# Nanobody design against a MazF-family protein

This site asks a binder to cover greasy side chains while also satisfying the charged and polar groups around them. The target is a MazF-family protein (transcriptional modulator of MazE/toxin) from Methanosarcinaceae, and the binder is a nanobody. All structures are computed, and each change in binding reflects how a prediction model rates that variant's interface, with nothing measured.

Target sequence: MVHKGNIVIIPFPFTDNNNTKLRPAIAVSDQMRQDVILCQVTFRKPADNCAVWFSDSDLSEGALRQGSWIRVNKIFTMDSSNILKIIGTVHIKKQKEIQDKLLKLFL

Starting nanobody: QVQLVESVGGLVQPGDSLRLSCAASGPNFDDYTIAWFRQVPGKEREFVSHIITERFLIYADSVEGRFTISRDSAKRTVYLQMNTLAPEDTAAYYCAAFRLSEYGGEYTLVPQSWGQGTLVTVSS

Predicted complex (target, then binder):
């Protein structure tokens, strides 16, 4: 079951020699039956100002090799059965920061 | 490292069905995804199917619609249901365990171990 703050790996279909493109994302909602709301995670700093930085020190569970950016403006719903793996969880303090940034998009 | 054992294959007639299983032993079964490959002697190993998540399944064009891959995590086993078998399906079938790998922000699945293989023969 997926919860707010979980960092997940999702498959993204790609037709390159049997390879599947995989992407990190973060849950910004708890699971709602089979659905979860995710934001994109990227290694490179986005050009916009709609991202939250996080690093290994922001994790309550799991580990990261490198810090990354949570893009609160890249939000989407996904069926949780498409999630390959939960690789970590961010601390409550970082979850609050993400929520605040997301809310600002609508103010 | 996970160890994989395929079920005994068999000799069948064209049009028959056969189910192969791939049983995993060792730690962290849930960290692996399981694929099937096959090989005709003298030819390169050919991709058959890969179960990546419950809803993300990949099939080679040559088997799509006839073969079905499934996973039973409680039994630590992946199945390949092969329907409407034809002589061209004759091969040694191998299961392989793949693991998530990360490098430079890129996530991929990479093979970690292989089963011993099992022979499936479809007579003419």
């Amino acid at each position: 079951m997926v919860h707010k703050g979980n960092i997940v790996i999702i498959p993204f279909p790609f037709t390159d020699n049997n390879n599947t493109k995989l992407r990190p994302a973060i849950a910004v909602s708890d699971q709602m039956r089979q659905d979860v709301i995710l934001c994109q995670v990227t290694f490179r700093k986005p050009a916009d100002n709609c991202a939250v930085w996080f690093s290994d020190s922001d994790l309550s569970e799991g580990a990261l090799r490198q810090g990354s950016w949570i893009r609160v403006n890249k939000i989407f719903t996904m069926d949780s059965s498409n999630i390959l793996k939960i690789i970590g969880t961010v601390h409550i303090k970082k979850q609050k920061e993400i929520q605040d940034k997301l809310l600002k998009l609508f103010l | 490292q996970v160890q994989l054992v395929e079920s005994v294959g068999g000799l069948v007639q064209p049009g028959d069905s056969l189910r192969l299983s791939c049983a995993a032993s060792g730690p962290n079964f849930d960290d692996y995804t399981i694929a099937w490959f096959r090989q005709v002697p003298g030819k390169e190993r050919e991709f058959v199917s890969h179960i990546i998540t419950e809803r993300f399944l990949i099939y080679a064009d040559s088997v799509e619609g006839r073969f079905t891959i499934s996973r039973d995590s409680a039994k630590r086993t992946v199945y390949l249901q092969m329907n409407t078998l034809a002589p061209e399906d004759t091969a040694a079938y191998y299961c392989a365990a793949f693991r998530l790998s990360e490098y430079g922000g890129e996530y991929t699945l990479v093979p970690q171990s292989w089963g011993q293989g099992t022979l499936v023969t479809v007579s003419s």

Numbering runs sequentially along each chain, without an antibody scheme. Initially, the binder's CDR3 lays Leu100, Tyr107 and Leu109 on a hydrophobic patch formed by target Ile9, Leu22 and Pro24, while CDR2 covers target Pro11 and its surroundings. Binder Asp31, Arg55 and Glu102 form salt bridges with target Lys85, Asp79 and Arg65, respectively. Each round mutates the incumbent, the best design so far.

## Round 1: E54A + T108K

The predicted effect of E54A + T108K is large and positive, making this the incumbent. In CDR2, Glu54 packs against target Ser81, which alanine only grazes. CDR3 position 108 skims target Leu22 before and after. Elsewhere, binder Phe56 gains packing with target Phe12, and binder Glu102 with target Arg65. Removing an acid near target Asp79 may help, but neither mutation is tested alone.

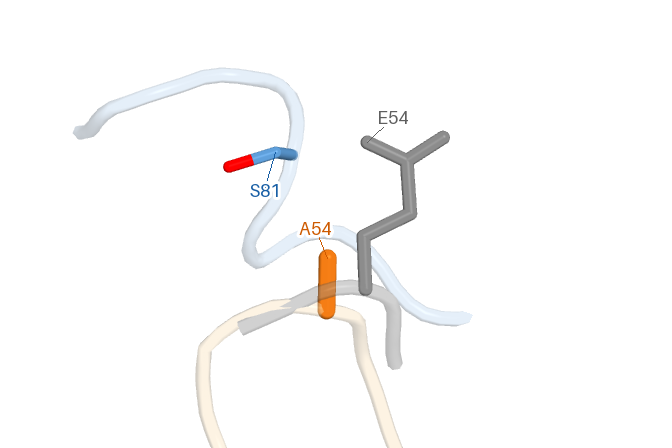
E54A beside target Ser81, with the old side chain gray, the new one orange and the target blue. These views use one predicted model apiece and draw its polar contacts as dashes; the description keeps to bonds found in a majority of the models.

## Round 2: R55W + L100Y

R55W + L100Y underperforms the incumbent badly in silico, yielding no reliable pose. Arg55 in CDR2 ordinarily forms a salt bridge with target Asp79 and a hydrogen bond with Ser81, and tryptophan cannot supply that charge. Tyrosine also adds bulk where CDR3's Leu100 meets target Ile9. Either could be responsible.

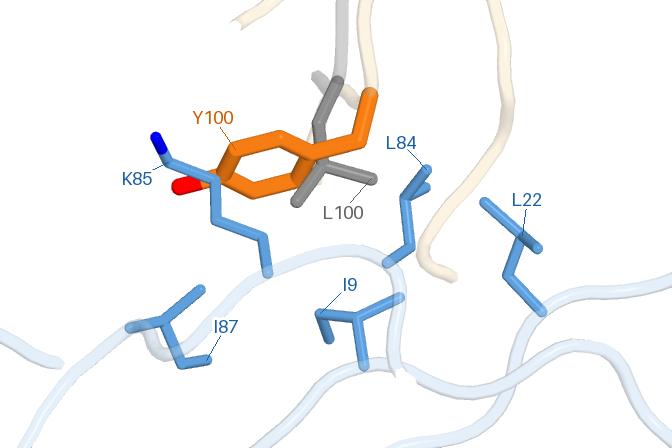
L100Y with target Ile9, Leu22 and Lys85.

## Round 3: G105K + E106L + Y107N

For G105K + E106L + Y107N, all in CDR3, the predicted effect is strongly negative, and the complex becomes uncertain. In the incumbent, Gly105 and Glu106 touch little, whereas Tyr107 covers target Ile9, Leu22, Pro24 and Ile87. Replacing that broad ring with a small polar amide is the likeliest cause.

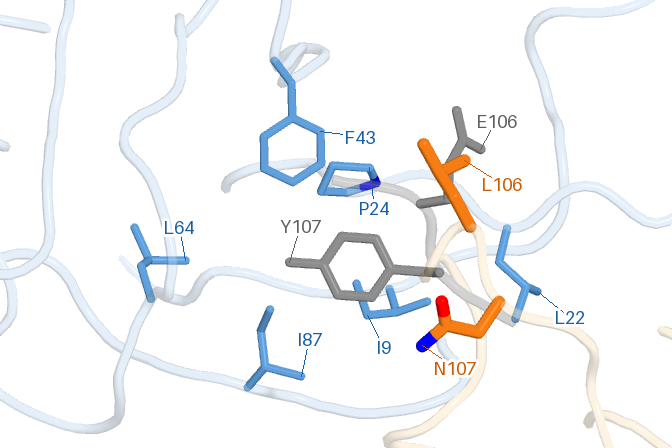
Y107N and E106L, overlaid on the earlier pose, with target Ile9, Leu22 and Pro24.

## Round 4: I58T + E102G

I58T + E102G performs about level with the incumbent in silico and is not kept. CDR2 position 58 stays peripheral. Glycine at 102 gives up the salt bridge, packing and backbone hydrogen bond with target Arg65, and binder Asp31 loses its bridge to target Lys85. New packing may compensate: binder Tyr103, Leu100 and Ile52 meet target Arg65, Lys85 and Thr20, respectively.

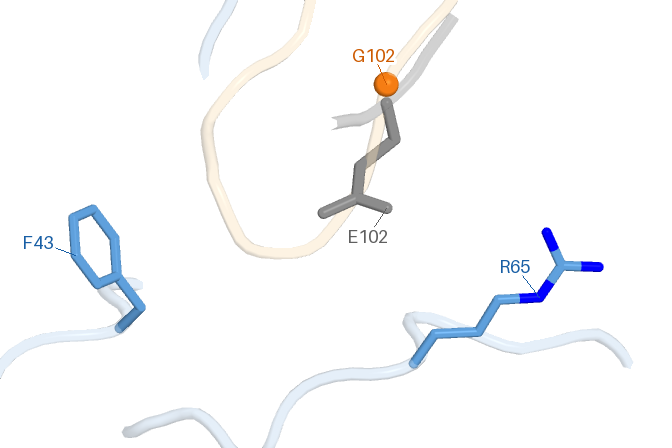
E102G with target Phe43 and Arg65.

## Round 5: I58L + L100R

With I58L + L100R, the design underperforms by a wide margin in silico and has no dependable placement. The first mutation is conservative and affects a residue that only brushes target Thr20. The second seems more damaging, putting a positive charge where leucine packs on target Ile9, near the target's positive Lys85.

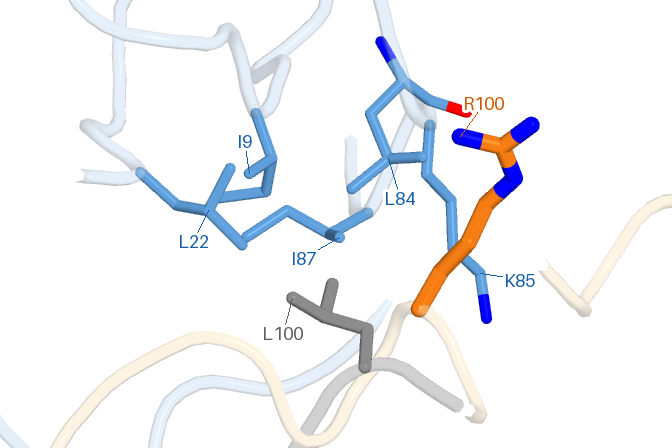
L100R, overlaid on the earlier pose, with target Ile9 and Lys85.

## Round 6: G105V + Y107V

G105V + Y107V has a large negative predicted effect, and the model cannot settle on a pose. Valine is hydrophobic but probably too short to span the target patch that Tyr107 covers. It could also restrict the binder's loop at 105, where glycine lies lightly against target Phe43 and Gln66.

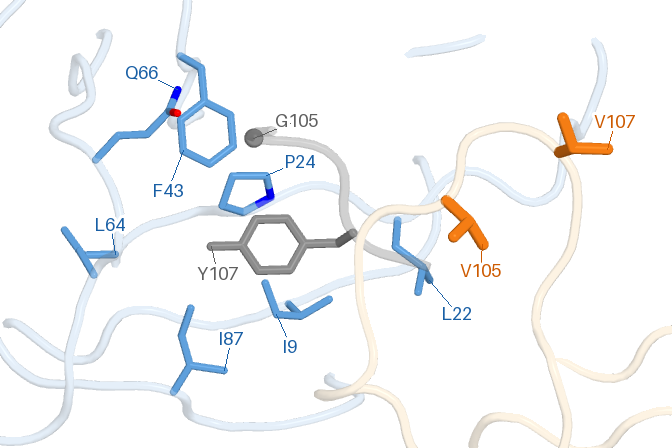
Y107V and G105V, overlaid on the earlier pose, with target Ile9, Pro24, Phe43 and Gln66.

## Round 7: L100W + Y107G

In silico, L100W + Y107G underperforms severely, with no credible complex. Both original side chains pack on target Ile9. Adding a large ring at one position evidently does not make up for deleting the other, and the tryptophan may itself fit poorly.

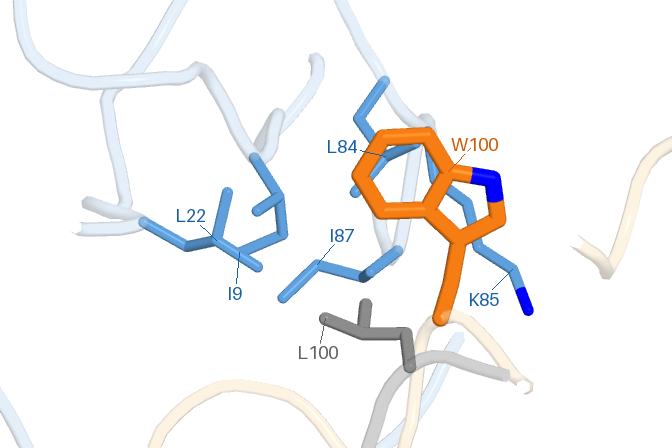
L100W, overlaid on the earlier pose, with target Ile9, Leu22 and Ile87.

## Round 8: R55I + E102A

The predicted effect of R55I + E102A is negative. Ile55 still packs against target Asp79 and Asn82 but makes neither arginine's salt bridge nor its hydrogen bond. Ala102 lets go of target Arg65, and binder Phe56 leaves target Phe12. Since round 4 tolerates losing Glu102, suspicion falls mainly on losing Arg55.

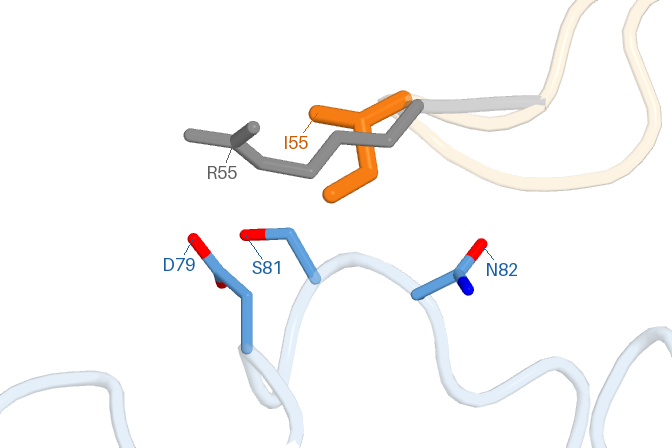
R55I with target Asp79, Ser81 and Asn82.

## Round 9: F56H + Y103D

F56H + Y103D outperforms the incumbent in silico and replaces it. In CDR2, His56 keeps phenylalanine's packing on target Pro11 and trades Phe12 for Thr20. Its smaller, more polar ring may suit this partly polar surface. CDR3 position 103 has no lasting contact either way, so contacts cannot explain any contribution from the aspartate.

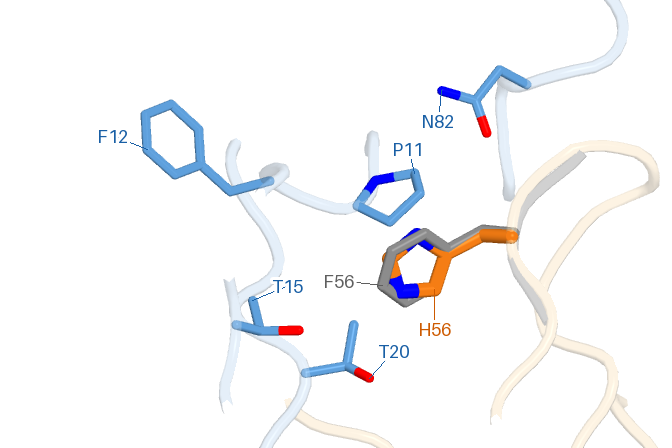
F56H with target Pro11, Phe12 and Thr20.

## Round 10: L100I + E102Q + L109Y

L100I + E102Q + L109Y underperforms heavily in silico. Ile100 reaches target Leu22 and Lys85 as well as Ile9, Gln102 exchanges the salt bridge for hydrogen bonds to the backbone of target Arg65 and Gln66, and Tyr109 stays on target Leu22. However, binder Thr53 loses its hold on target Pro11 and Asn82. The CDR3 gains may come at the cost of CDR2's seating.

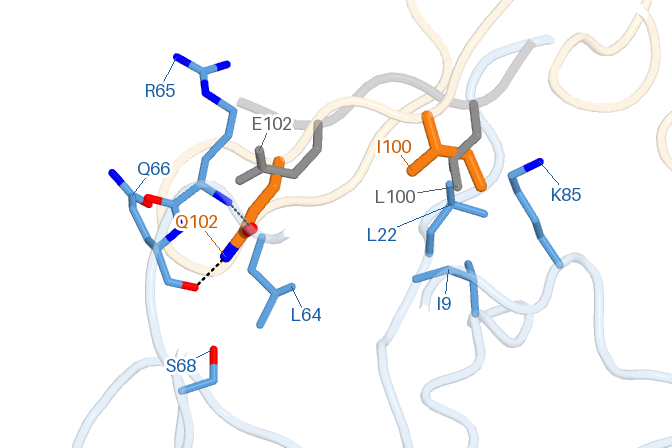
L100I and E102Q with target Ile9, Leu22, Arg65 and Gln66.

## Round 11: T33R + I52M + L100F

The predicted effect of T33R + I52M + L100F is sharply negative, leaving the binding geometry unresolved. Thr33 in CDR1 and Ile52 in CDR2 only graze target Leu84, and Leu100 rests on target Ile9. Each replacement is longer or bulkier, so crowding is plausible.

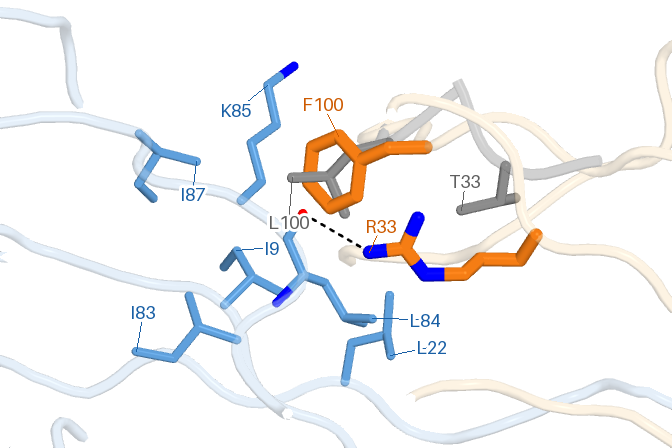
L100F and T33R with target Ile9, Leu84 and Lys85.

## Round 12: L100Q + L109Y

L100Q + L109Y also underperforms greatly in silico, without a trustworthy pose. The two leucines ordinarily cover target Ile9 and Leu22. Tyr109 is compatible with a pose in round 10, which points tentatively to glutamine's polar amide as a poor partner for target Ile9.

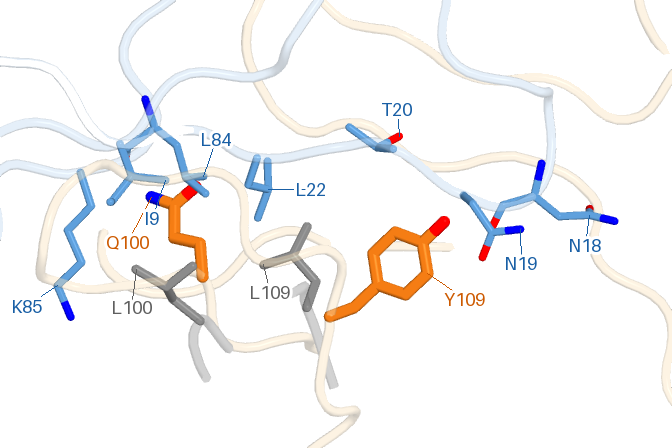
L100Q and L109Y, overlaid on the earlier pose, with target Ile9 and Leu22.

## Round 13: T53I + I58E

T53I + I58E brings a large negative predicted effect, and no clear pose emerges. CDR2's Thr53 packs on target Pro11, Asn82 and Leu84 and hydrogen-bonds to Asn82, a bond isoleucine's side chain cannot make. Glutamate meanwhile adds charge where Ile58 now packs on target Asn17. Their effects cannot be separated.

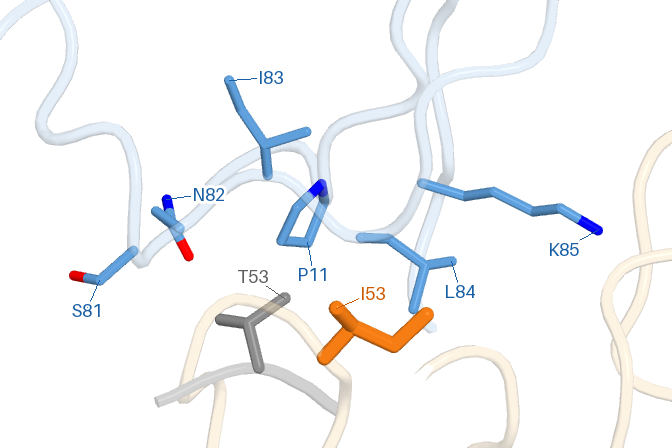
T53I, overlaid on the earlier pose, with target Pro11, Asn82 and Leu84.

## Round 14: L100T + G104Y

In silico, L100T + G104Y underperforms markedly. Thr100 loses leucine's packing on target Ile9 and only skims nearby residues. In CDR3, Tyr104 gains a backbone hydrogen bond to target Gln66, which glycine merely brushes. That bond apparently cannot offset the lost hydrophobic cover or any strain from replacing glycine.

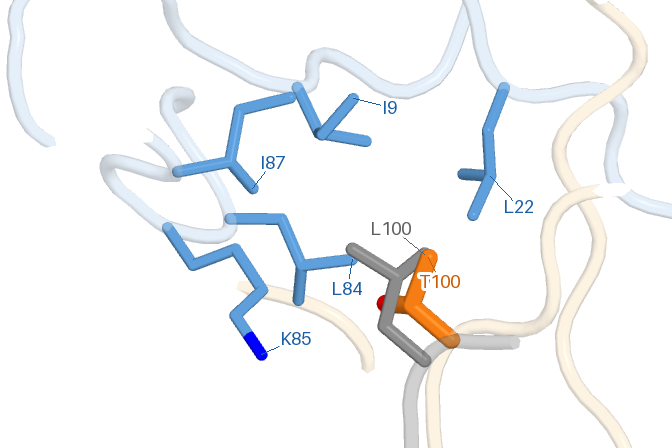
L100T with target Ile9, Leu22 and Lys85.

## Round 15: H56T + E102N + G105K

The predicted effect of H56T + E102N + G105K is positive, and the variant becomes the incumbent. Thr56 stays on target Pro11, leaves Thr20 and adds a hydrogen bond to Asn82. Asn102 forfeits the salt bridge but keeps the backbone hydrogen bond to target Arg65, packs against it and hydrogen-bonds to Gln66. Binder Gly104 also bonds to target Gln66 through its backbone, while Lys105 stays peripheral. The new hydrogen bonds together offer a plausible explanation.

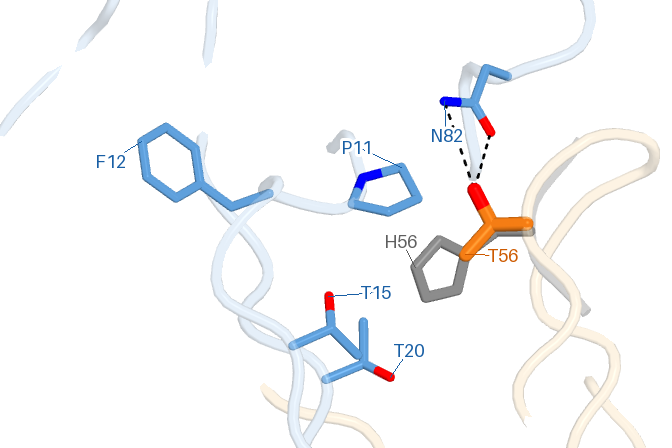
H56T with target Pro11, Thr20 and Asn82.

## Round 16: R55N + N102R

R55N + N102R underperforms the new incumbent in silico. Asn55 retains only the packing on target Asn82, losing Asp79 and Ser81. Arg102 reaches target Phe43 and the backbone of Leu64 but brings like charge close to Arg65. The hydrogen bonds from binder positions 102 and 104 to target Gln66 disappear. Both mutations probably worsen the electrostatic match.

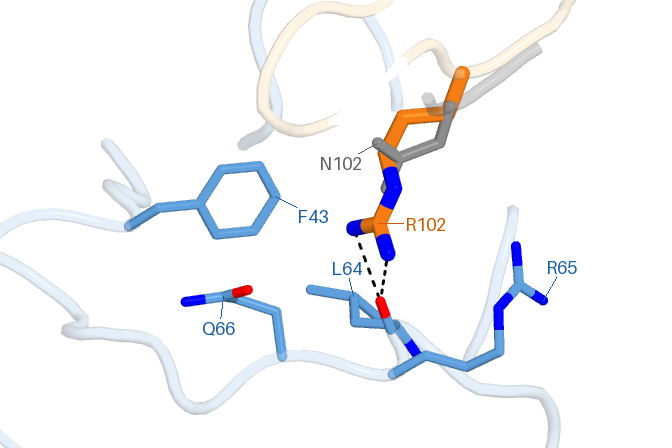
N102R with target Phe43, Leu64, Arg65 and Gln66.

## Round 17: D103Y + G104H

For D103Y + G104H, the predicted effect is very negative, and the binder's placement becomes unreliable. Asp103 hardly touches target Arg65, and earlier incumbents carry tyrosine there. Gly104, whose backbone bonds to target Gln66, is the stronger suspect: this stretch of loop may need glycine's flexibility.

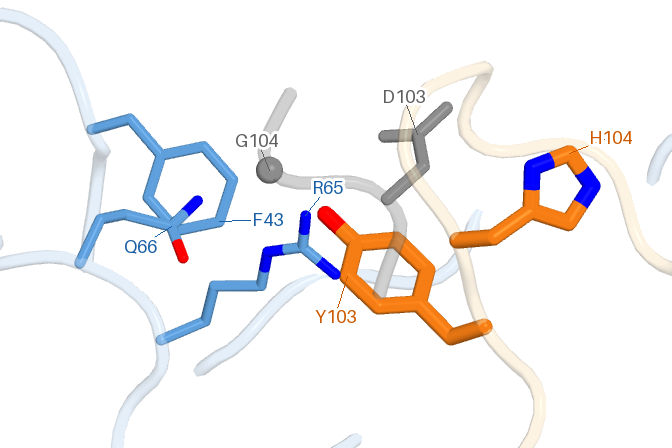
D103Y and G104H, overlaid on the earlier pose, with target Arg65 and Gln66.

## Round 18: D31I + L100F

D31I + L100F underperforms in silico. In CDR1, Ile31 loses aspartate's faint contact with target Lys85. Phe100 adds target Leu22 and Ile87 to leucine's partners, Ile9 and Lys85, but binder Asn102 and Gly104 lose their hydrogen bonds to target Gln66. The ring fits, though perhaps only by shifting CDR3.

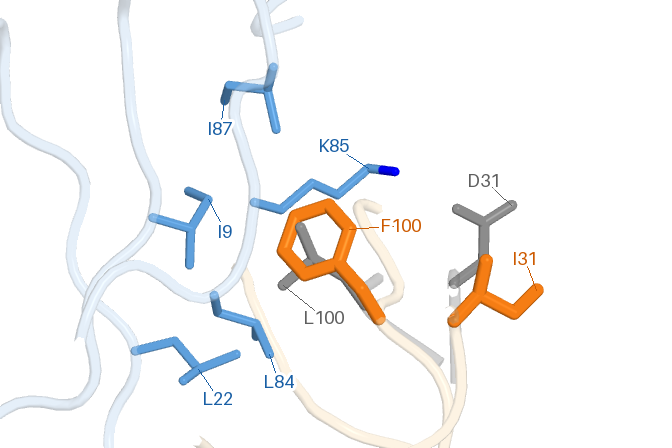
L100F with target Ile9, Leu22, Lys85 and Ile87.

## Round 19: T56Y + N102E

T56Y + N102E has a negative predicted effect. Tyr56 packs on target Pro11, Pro13 and Thr20 but lacks threonine's hydrogen bond to Asn82. Glu102 scarcely touches target Arg65, which bonds to binder Ser101 and Glu106 instead, and binder Gly104 releases target Gln66. Restoring the acid does not restore its salt bridge here.

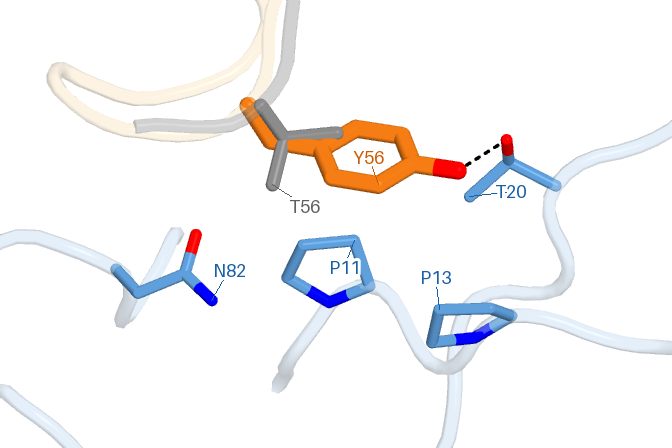
T56Y with target Pro11, Pro13, Thr20 and Asn82.

## What the predictions favor

The round 15 design is the overall best, with a confidently modelled interface, and it far outperforms the start in silico. It carries E54A + F56T + E102N + Y103D + G105K + T108K.

Final nanobody: QVQLVESVGGLVQPGDSLRLSCAASGPNFDDYTIAWFRQVPGKEREFVSHIITARTLIYADSVEGRFTISRDSAKRTVYLQMNTLAPEDTAAYYCAAFRLSNDGKEYKLVPQSWGQGTLVTVSS

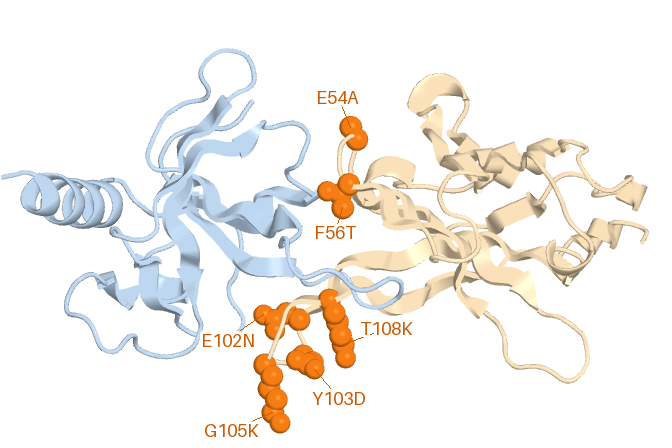
The final complex, with the target pale blue, the binder pale orange and side chains that differ from the start as orange spheres.

Because mutations always come in groups, the preferences at individual positions are inferences. On the target's hydrophobic patch, the predictions favor binder Leu100 against Ile9, the broad ring of Tyr107 across Ile9, Pro24, Phe43 and Ile87, and Leu109 on Leu22. Every variant that replaces one of these underperforms.

Around that patch, they favor well-placed polar groups. Binder Arg55 supplies a positive charge for target Asp79, while the small hydroxyl-bearing Thr53 and Thr56 pack on target Pro11 and hydrogen-bond to Asn82. The short amide of binder Asn102 and the backbone of Gly104 engage the target's Arg65–Gln66 loop, with no salt bridge required. Framework Phe47 rests on target Asn17 and Asn18.

The changes to avoid are shrinking binder Tyr107, putting polarity or extra bulk at 100, removing the charge at 55, placing a positive charge at 102 and giving 104 a bulky side chain. Added packing is a poor trade in these predictions when it costs the hydrogen bonds to target Asn82 or Gln66.